Engineer: Which surface of this J domain-containing protein does the 83-residue minibinder cover? Both the structures and the binding outcomes here are predictions from modelled complexes of the two chains; nothing is measured.
Target sequence: MNDYFKDEISKYIFYLVELKGKLQLDFLGVNITHYSNKKVAERWYKEIVKLIHPDKCNHPKATEAMQALEKLYSGMK
Starting binder sequence: MSERMRKFLLEFIEENYKKPSVNAGIGLFMYLDDGYSLDEAREKIKEKAKKKPNGKKDFKEVEKVIKVLKKIEKEDKLKKLNQ

The two are predicted to dock like this:
Amino acid sequence: MNDYFKDEISKYIFYLVELKGKLQLDFLGVNITHYSNKKVAERWYKEIVKLIHPDKCNHPKATEAMQALEKLYSGMK
Amino acid sequence: MSERMRKFLLEFIEENYKKPSVNAGIGLFMYLDDGYSLDEAREKIKEKAKKKPNGKKDFKEVEKVIKVLKKIEKEDKLKKLNQ
């Protein structure tokens, strides 16, 4: 891994907690297919949940990140 | 990290999101949010930059941001003393 991030979990938590709007969606890799194809949206959601779910990680902002993820995903269903 | 520092750094990220240096700015945010000092975070970003093809350029941009953040931090400390 040759990025500046502390780790992959912290990266997604930053995107979900500290970014908003179109910038947040761009960094999360969300595009029109997430809104038009429920299988794309579900796969995207499940892959991020595997990393940041509070049962799987102990990041202090994991719950807040999950709440943001749920809100975004609710708009794709 | 103070709310003024947080806001400045998030604005840098928003303004530079298409540039390679943005990821160094995000990394800086992560270390500062974890409680590292500006000097400690600078060194961590510097070490990662050594491993990247354009890392010197990225680090040069981050140093500019750190310089501003140090000024903000000093002003915030003075403001607390004068409350």
């Amino acid at each position: 891994m040759n990025d500046y991030f502390k780790d992959e979990i912290s990266k997604y938590i930053f995107y979900l907690v500290e970014l908003k709007g179109k910038l947040q969606l761009d960094f999360l890799g969300v595009n029109i297919t997430h809104y038009s194809n429920k299988k794309v949206a579900e796969r995207w959601y499940k892959e991020i949940v595997k990393l940041i779910h509070p049962d799987k990680c102990n990041h202090p902002k994991a719950t807040e990140a999950m709440q943001a993820l749920e809100k975004l995903y609710s708009g794709m269903k | 990290m103070s709310e003024r520092m947080r806001k400045f750094l998030l604005e840098f990220i928003e303004e530079n999101y298409k540039k390679p240096s943005v990821n160094a700015g995000i990394g800086l945010f992560m270390y500062l949010d974890d409680g590292y000092s500006l000097d400690e975070a600078r060194e961590k970003i510097k070490e990662k930059a050594k491993k990247k093809p354009n890392g010197k350029k990225d680090f040069k941009e981050v140093e500019k941001v750190i310089k501003v953040l140090k000024k903000i931090e000093k002003e915030d400390k003075l403001k607390k003393l004068n409350q």

Analyst: It covers the target's N-terminal loop, Met1 to Lys6, and one face of the helix that follows, from Ser10 to Phe27. Target Lys61 sits at the edge. The surface mixes exposed rings (Tyr4, Phe5, Phe14, Phe27) with charges (Lys6, Lys11, Glu18, Asp26, Lys61).

Binder helix 2 is central. Its Ile26 sits among target Phe5, Phe14 and Phe27, Phe29 and Met30 lie further along, and Asp33 and Asp34 pair with Lys61 and Lys6. Helix 1 adds Leu10 and Ile13 against Phe14, and Arg6 beside Glu18. Helix 3, the loop after it and Asp58 in helix 4 surround target Tyr4.

Engineer: Take Phe29Ile in helix 2. What does the phenylalanine do?

Analyst: Phe29 lies against target Phe14 and Glu18. The change ranks lower than the starting design, which stays the best design so far. The variant's modelled complex is too uncertain to give contacts. One inference is that isoleucine, lacking a ring, covers Phe14 less well.

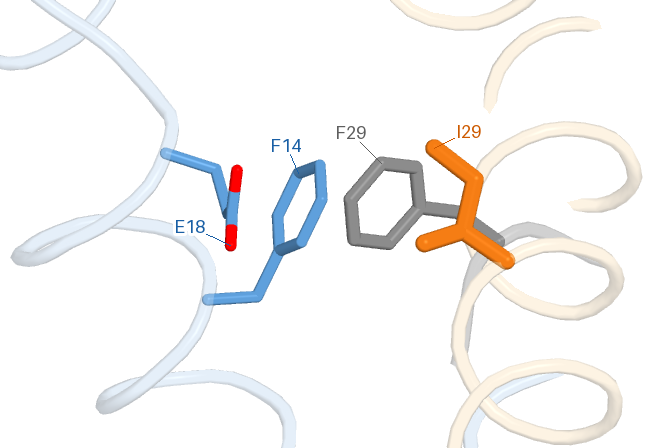
Close-up of Phe29Ile, with the old side chain gray, the new one orange, and target Phe14 and Glu18 blue. Throughout, dashed lines are the polar contacts of just the one model drawn; some don't hold up in repeat predictions, and the text doesn't count them.

Engineer: What about Met30Lys in helix 2 together with Lys48Glu in helix 3?

Analyst: Met30 rests on target Phe5, Ser10 and Lys11, while Lys48 lies along Tyr4. The pair scores far below the best design so far, which is kept. No reliable arrangement emerges, so the new contacts can't be read. Lysine at 30 would bring positive charge towards Lys11, a likely penalty, but the two changes can't be separated.

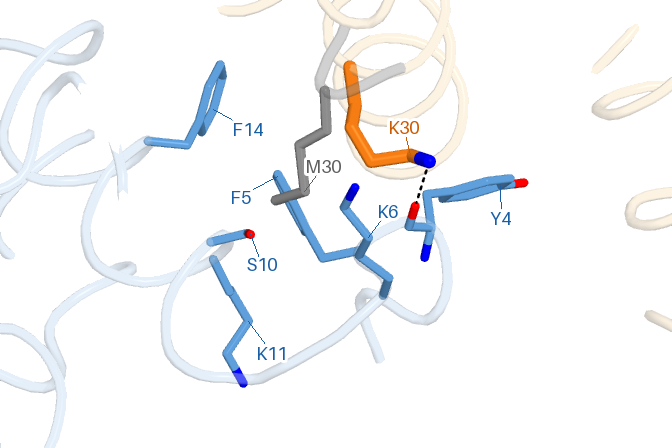
Close-up of Met30Lys, with target Tyr4, Phe5, Lys6, Ser10, Lys11 and Phe14.

Engineer: Ile26Leu keeps the central residue greasy and the same size. How does it do?

Analyst: Ile26 touches Phe5, Phe14 and Phe27 on the target. The leucine variant is expected to hurt binding, so the best design so far is unchanged. Leu26 reaches the same three rings, but around it binder Leu10 loses Phe14 and Asn23 loses Phe5, while Ile13 gains Leu23 and Phe27. Perhaps the differently branched side chain fits less neatly; the contacts alone don't settle it.

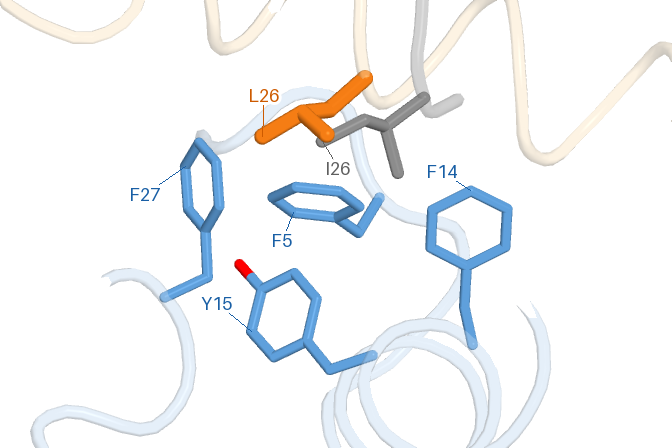
Close-up of Ile26Leu, with target Phe5, Phe14, Tyr15 and Phe27.

Engineer: Next, Lys46Glu in helix 3 with Lys52Arg in the loop after it.

Analyst: Lys46 has no steady contact with the target. Lys52 hydrogen-bonds to the backbone of Asn2 and lies against Tyr4. This variant ranks level with the best design so far and isn't carried forward. Glu46 still touches nothing steadily, and Arg52 keeps Tyr4 but loses the hydrogen bond. The small effect may reflect position 46 being off the interface and position 52 keeping its positive charge.

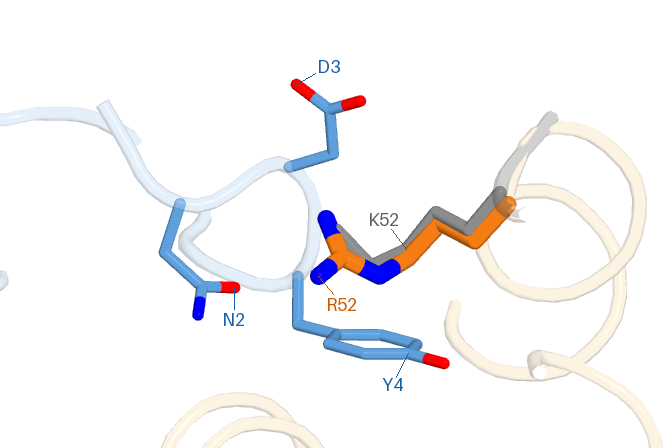
Close-up of Lys52Arg, with target Asn2, Asp3 and Tyr4.

Engineer: And Lys52Arg by itself?

Analyst: The starting contacts are the same: Asn2's backbone and the Tyr4 ring. Again the prediction shows no real difference, and the best design so far stands. Arg52 remains on Tyr4 without the hydrogen bond, which suggests that this bond contributes little here.

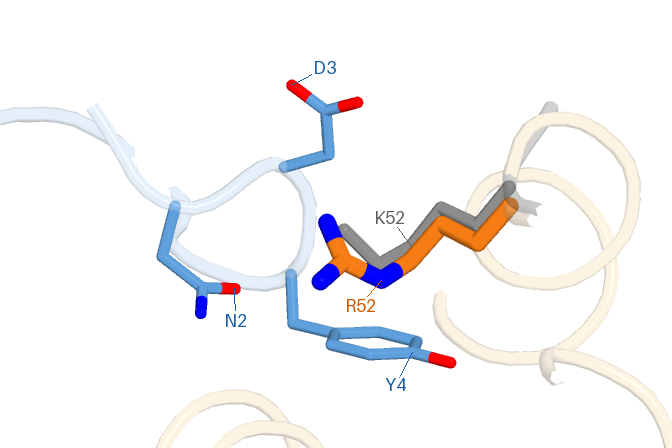
Close-up of Lys52Arg as a single change, with target Asn2, Asp3 and Tyr4.

Engineer: Ala24Phe puts a ring in helix 2 facing target Tyr4. What is there now?

Analyst: A small alanine, close against Tyr4. The phenylalanine variant scores below the best design so far and is dropped. Its own complex isn't modelled with confidence. The likely problem is size: a ring needs room that alanine doesn't.

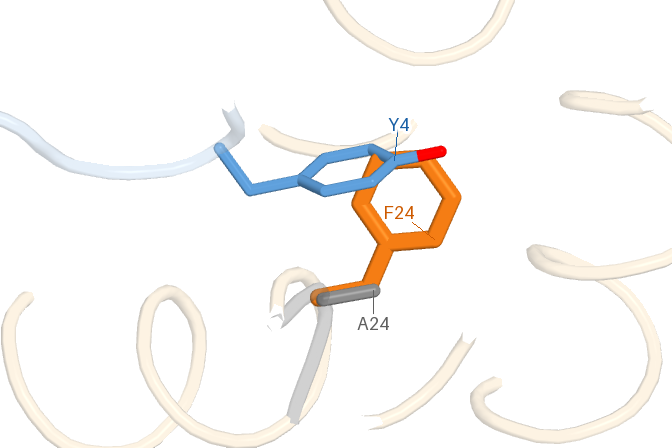
Close-up of Ala24Phe, the variant laid onto the earlier design's pose, with target Tyr4.

Engineer: How do Tyr17Lys, in the loop after helix 1, and Asp33Glu, in helix 2, fare together?

Analyst: Tyr17 lies on target Leu23 and Phe27. Asp33 forms a salt bridge with Lys61 despite sitting near Glu18, which has the same charge. Together the changes come out even with the best design so far, which remains in place. Lys17 still touches Leu23 and Phe27 and adds a salt bridge with Asp26; Glu33 keeps Asp33's charge contacts. The new salt bridge may simply offset the loss of the tyrosine ring.

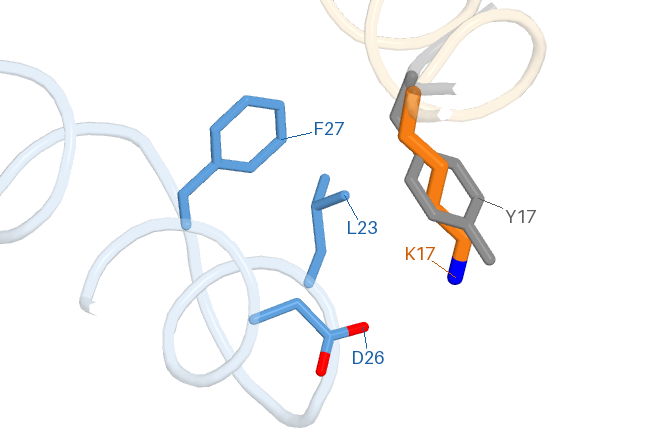
Close-up of Tyr17Lys, with target Leu23, Asp26 and Phe27.

Engineer: Gly25Pro changes a helix 2 residue with no steady target contact. Does it matter?

Analyst: It does in the predictions: the variant ranks higher, and Gly25Pro becomes part of the best design so far. Pro25 makes no steady contact either, so the interface doesn't explain the gain. Proline is stiffer than glycine, and a steadier binder backbone is one possible reason.

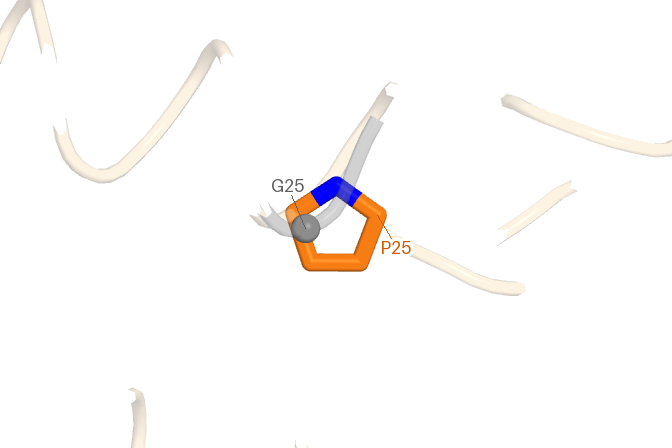
Close-up of Gly25Pro, where no target residue is close enough to be drawn.

Engineer: With Pro25 in place, what does Ile26Met do?

Analyst: Ile26 still sits among Phe5, Phe14 and Phe27. Methionine is expected to help, and the variant becomes the best design so far. Met26 holds the same three rings. Nearby, binder Asn23 and Lys52 gain hydrogen bonds to the backbones of Asn2 and Asp3, while Ile13 loses Phe14, Asn23 loses Phe5 and Met30 loses Lys11. Methionine's flexible, unbranched chain may settle more easily between the rings.

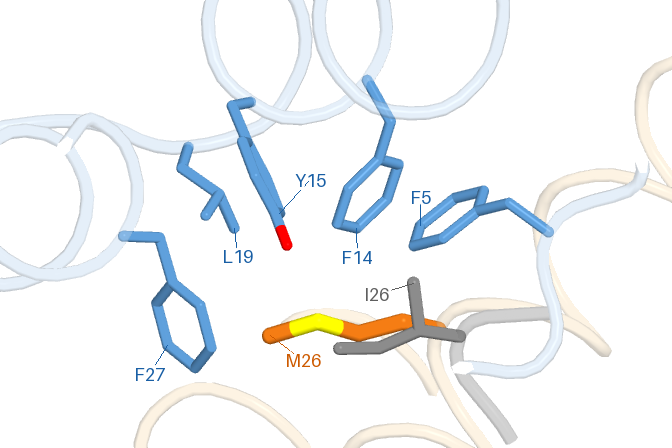
Close-up of Ile26Met, with target Phe5, Phe14, Tyr15, Leu19 and Phe27.

Engineer: Now position 24 again, as Ala24Trp.

Analyst: Ala24 still lies against target Tyr4. The tryptophan variant ranks far lower, and the best design so far is kept. Trp24 does touch Tyr4, and binder Tyr17 gains a hydrogen bond to Asp26, but Asn23 and Lys52 lose their hydrogen bonds to the Asn2 and Asp3 backbones. The bulky side chain probably disturbs the fit around the target's N-terminal loop.

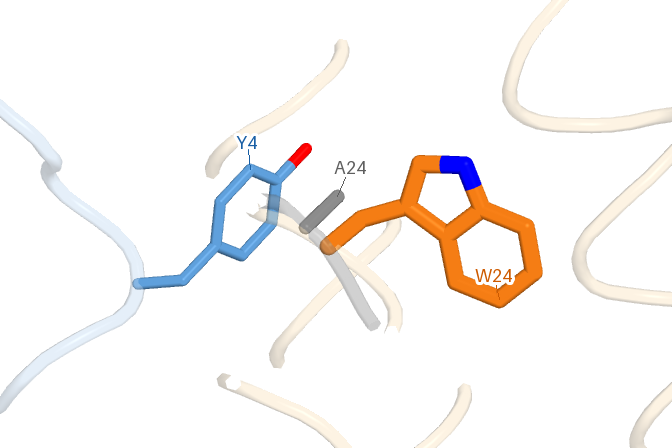
Close-up of Ala24Trp, with target Tyr4.

Engineer: Consider Asn23Met in helix 2 with Lys52Ser in the loop.

Analyst: Asn23 hydrogen-bonds to Asn2's backbone and touches Asp3. Lys52 hydrogen-bonds to the backbones of Met1 and Asp3 and lies on Tyr4. The double change scores above its parent and is the new best design so far. Met23 now spans Met1, Asn2, Asp3, Phe5 and Phe27, and Ser52 rests on Asn2. Lys48 gains a hydrogen bond to Phe5's backbone, and the backbone of Pro53 gains one to Asn2. Met23's broad greasy contact is a plausible source of the gain, though the pair doesn't prove which change matters.

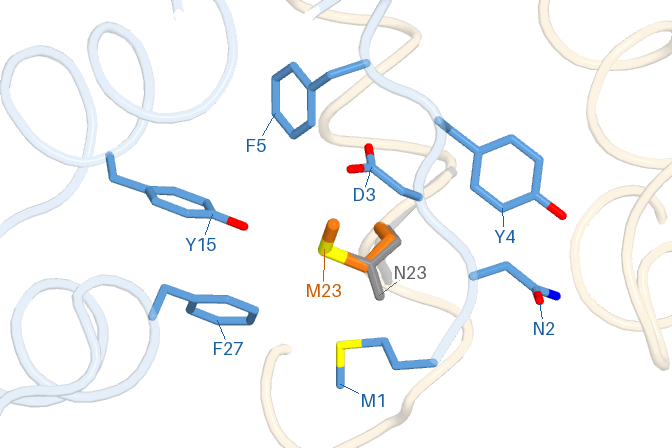
Close-up of Asn23Met, with target Met1, Asn2, Asp3, Tyr4, Phe5, Tyr15 and Phe27.

Engineer: What happens with Ala24Ile and Phe29Arg, both in helix 2?

Analyst: Ala24 touches Tyr4; Phe29 touches Phe14 and Glu18. The pair scores far below the best design so far and goes no further. Ile24 stays on Tyr4, and Arg29 even gains a salt bridge with Glu18. Yet Leu10 loses Phe14, Met23 trades Phe5 for Tyr4, and Asp33 loses its salt bridge with Lys61. The new charge pair seemingly can't repay those losses, and blame can't be divided between the two changes.

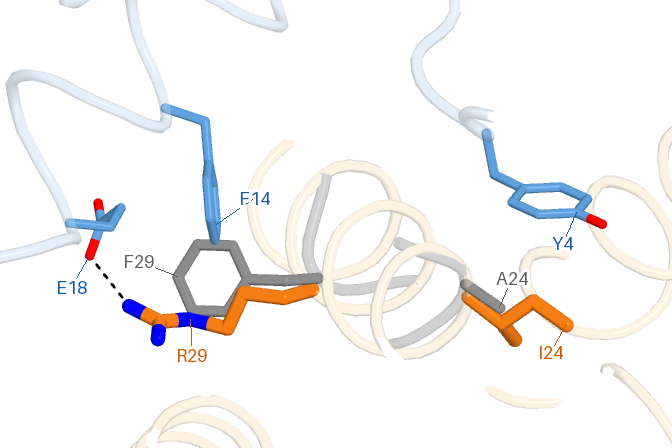
Close-up of Phe29Arg and Ala24Ile, with target Tyr4, Phe14 and Glu18.

Engineer: And Met23Asp with Asp33Ala?

Analyst: Met23 makes that wide contact from Met1 to Phe27, and Asp33 holds Lys61 while sitting near Glu18. This variant is expected to hurt, leaving the best design so far as it was. Asp23 touches only Asn2 and Tyr4, with a backbone hydrogen bond to Asn2. Ala33 lies near Glu18 and meets Lys61 only through its backbone. Elsewhere, Asp34 loses its salt bridge with Lys6 and Lys48 its bond to Phe5's backbone. A short charged side chain can't replace methionine's greasy reach, which may explain part of the drop.

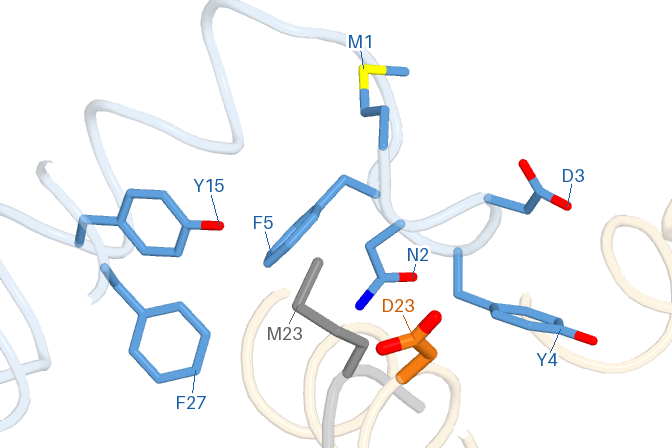
Close-up of Met23Asp, with target Met1, Asn2, Asp3, Tyr4, Phe5, Tyr15 and Phe27.

Engineer: Lys48Tyr would set a ring beside Tyr4. What does the lysine offer?

Analyst: Lys48 lies along Tyr4 and hydrogen-bonds to the backbone of Phe5. The tyrosine variant ranks lower, so Lys48 stays in the best design so far. Tyr48 keeps the Tyr4 contact but not the hydrogen bond, and that loss is the likeliest visible reason.

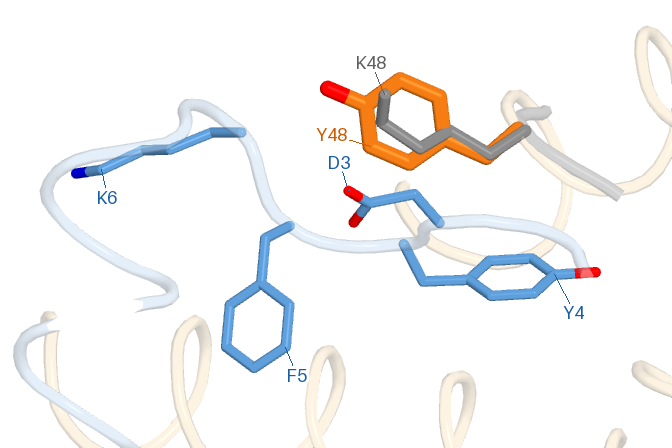
Close-up of Lys48Tyr, with target Asp3, Tyr4, Phe5 and Lys6.

Engineer: Met26Tyr, combined with Asp58Glu in helix 4?

Analyst: Met26 fills the space among Phe5, Phe14 and Phe27. Asp58 hydrogen-bonds to Asn2 and Tyr4 and lies against Tyr4. Predicted binding falls steeply, and the best design so far holds. The model gives no trustworthy placement, so no new contacts can be described. A rigid ring may not fit where methionine bends, but Asp58Glu could share the blame.

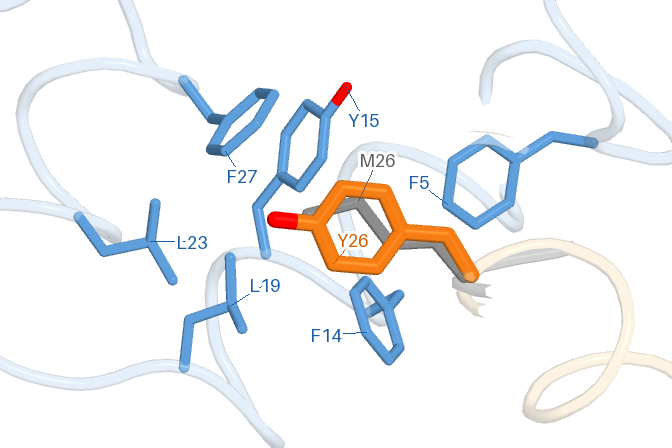
Close-up of Met26Tyr, with target Phe5, Phe14, Tyr15, Leu19, Leu23 and Phe27.

Engineer: What of Gly27Trp in helix 2 with Gly55Asn in helix 4?

Analyst: Both glycines only graze the target: Gly27 at Tyr4 and Phe5, Gly55 at Asn2 and Tyr4. The variant scores far below the best design so far, which is retained. Its modelled pose is unreliable. Both new side chains are larger, and crowding is the simplest guess, especially for tryptophan.

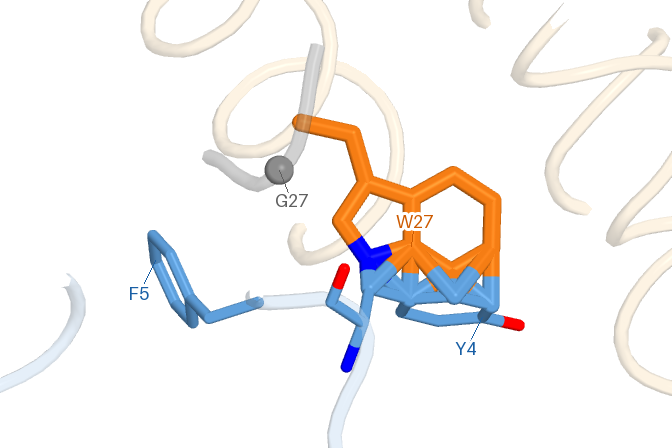
Close-up of Gly27Trp, with target Tyr4 and Phe5.

Engineer: Met23Leu is a gentler change. Does the greasy character suffice?

Analyst: Met23 reaches Met1, Asn2, Asp3, Phe5 and Phe27. Leucine ranks lower, and the best design so far keeps its methionine. Leu23 touches only Asn2, Asp3 and Tyr4. Ala49 also loses Tyr4, while Ser52 and Pro53 lose Asn2. Leucine is shorter, so reach seems to matter as well as greasiness.

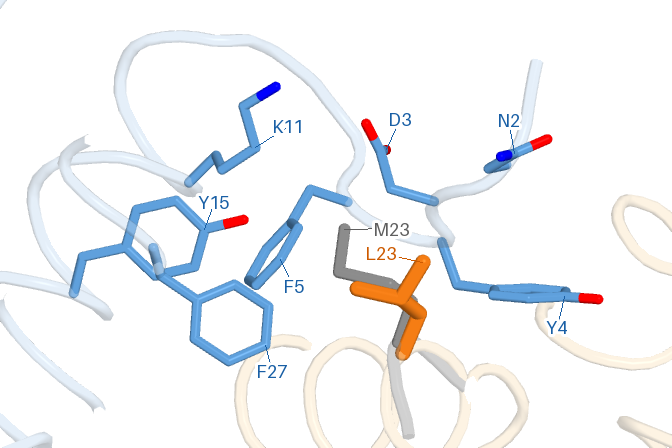
Close-up of Met23Leu, with target Asn2, Asp3, Tyr4, Phe5, Lys11, Tyr15 and Phe27.

Engineer: And Met23Ile with Met26Val, changing both methionines?

Analyst: Met23 spans the N-terminal loop and Phe27; Met26 sits among the three phenylalanines. The double change ranks far lower and isn't adopted. No dependable pose is available to show what replaces those contacts. Both new side chains are shorter and branched, which probably costs reach, though their separate effects are unknown.

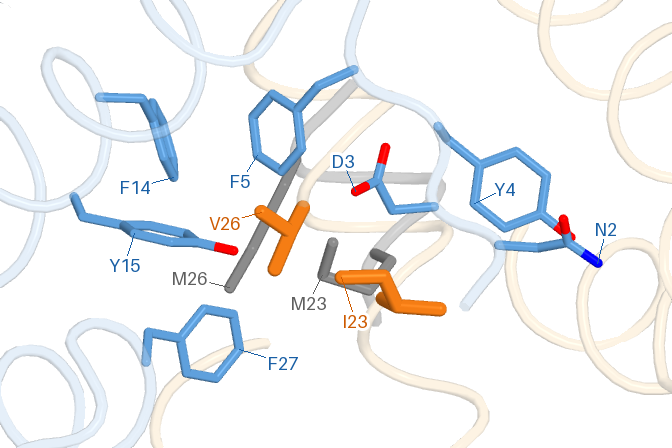
Close-up of Met23Ile and Met26Val, with target Asn2, Asp3, Tyr4, Phe5, Phe14, Tyr15 and Phe27.

Engineer: Which design stands as the overall best, and how does it compare with the start?

Analyst: It is the one carrying Asn23Met, Gly25Pro, Ile26Met and Lys52Ser. It ranks far higher than the starting design in the predictions, with a confidently modelled interface.
Final binder sequence: MSERMRKFLLEFIEENYKKPSVMAPMGLFMYLDDGYSLDEAREKIKEKAKKSPNGKKDFKEVEKVIKVLKKIEKEDKLKKLNQ

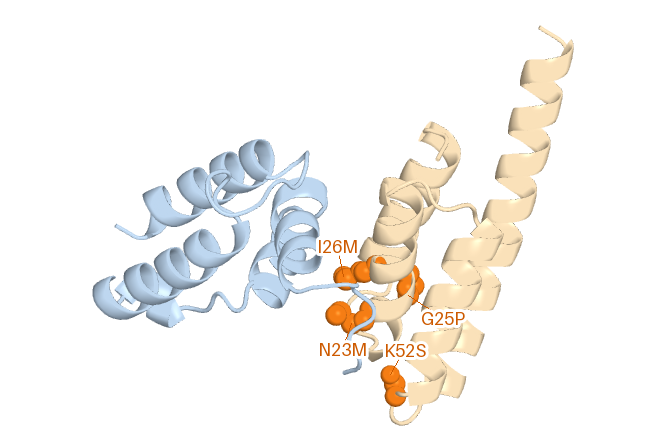
The whole final complex, target pale blue and binder pale orange, with the side chains that differ from the start as orange spheres.

Engineer: So what does this target want from a binder?

Analyst: The predictions favor long, flexible, greasy side chains at the centre of helix 2. At 26, methionine does better than isoleucine, and leucine does worse; valine and tyrosine appear only in poor pairs. At 23, methionine's reach across the N-terminal loop looks valuable: leucine alone loses ground, and aspartate and isoleucine fall short in combinations.

Beside Tyr4, position 24 should stay small. Phenylalanine and tryptophan each hurt alone, and isoleucine fails alongside another change. Bulk at 27 is also suspect, though tested only in a pair. Lys48 is best kept for both Tyr4 and the Phe5 backbone. Position 52 is more forgiving: arginine is neutral, and serine is accepted alongside Met23.

Against Phe14, keep the ring of Phe29; isoleucine ranks lower, and arginine's salt bridge doesn't rescue its pair. Keep Met30 greasy near Lys11, with the caution that lysine there was tried only in a pair. An acid at 33 suits Lys61, and glutamate seems tolerated, while the case against alanine is clouded by Met23Asp. Asp34 facing Lys6 and Arg6 facing Glu18 make sensible charge pairs, but neither is tested directly.

Finally, look beyond the contacts. Proline at 25 is expected to help without touching the target, so the binder's own backbone deserves attention too.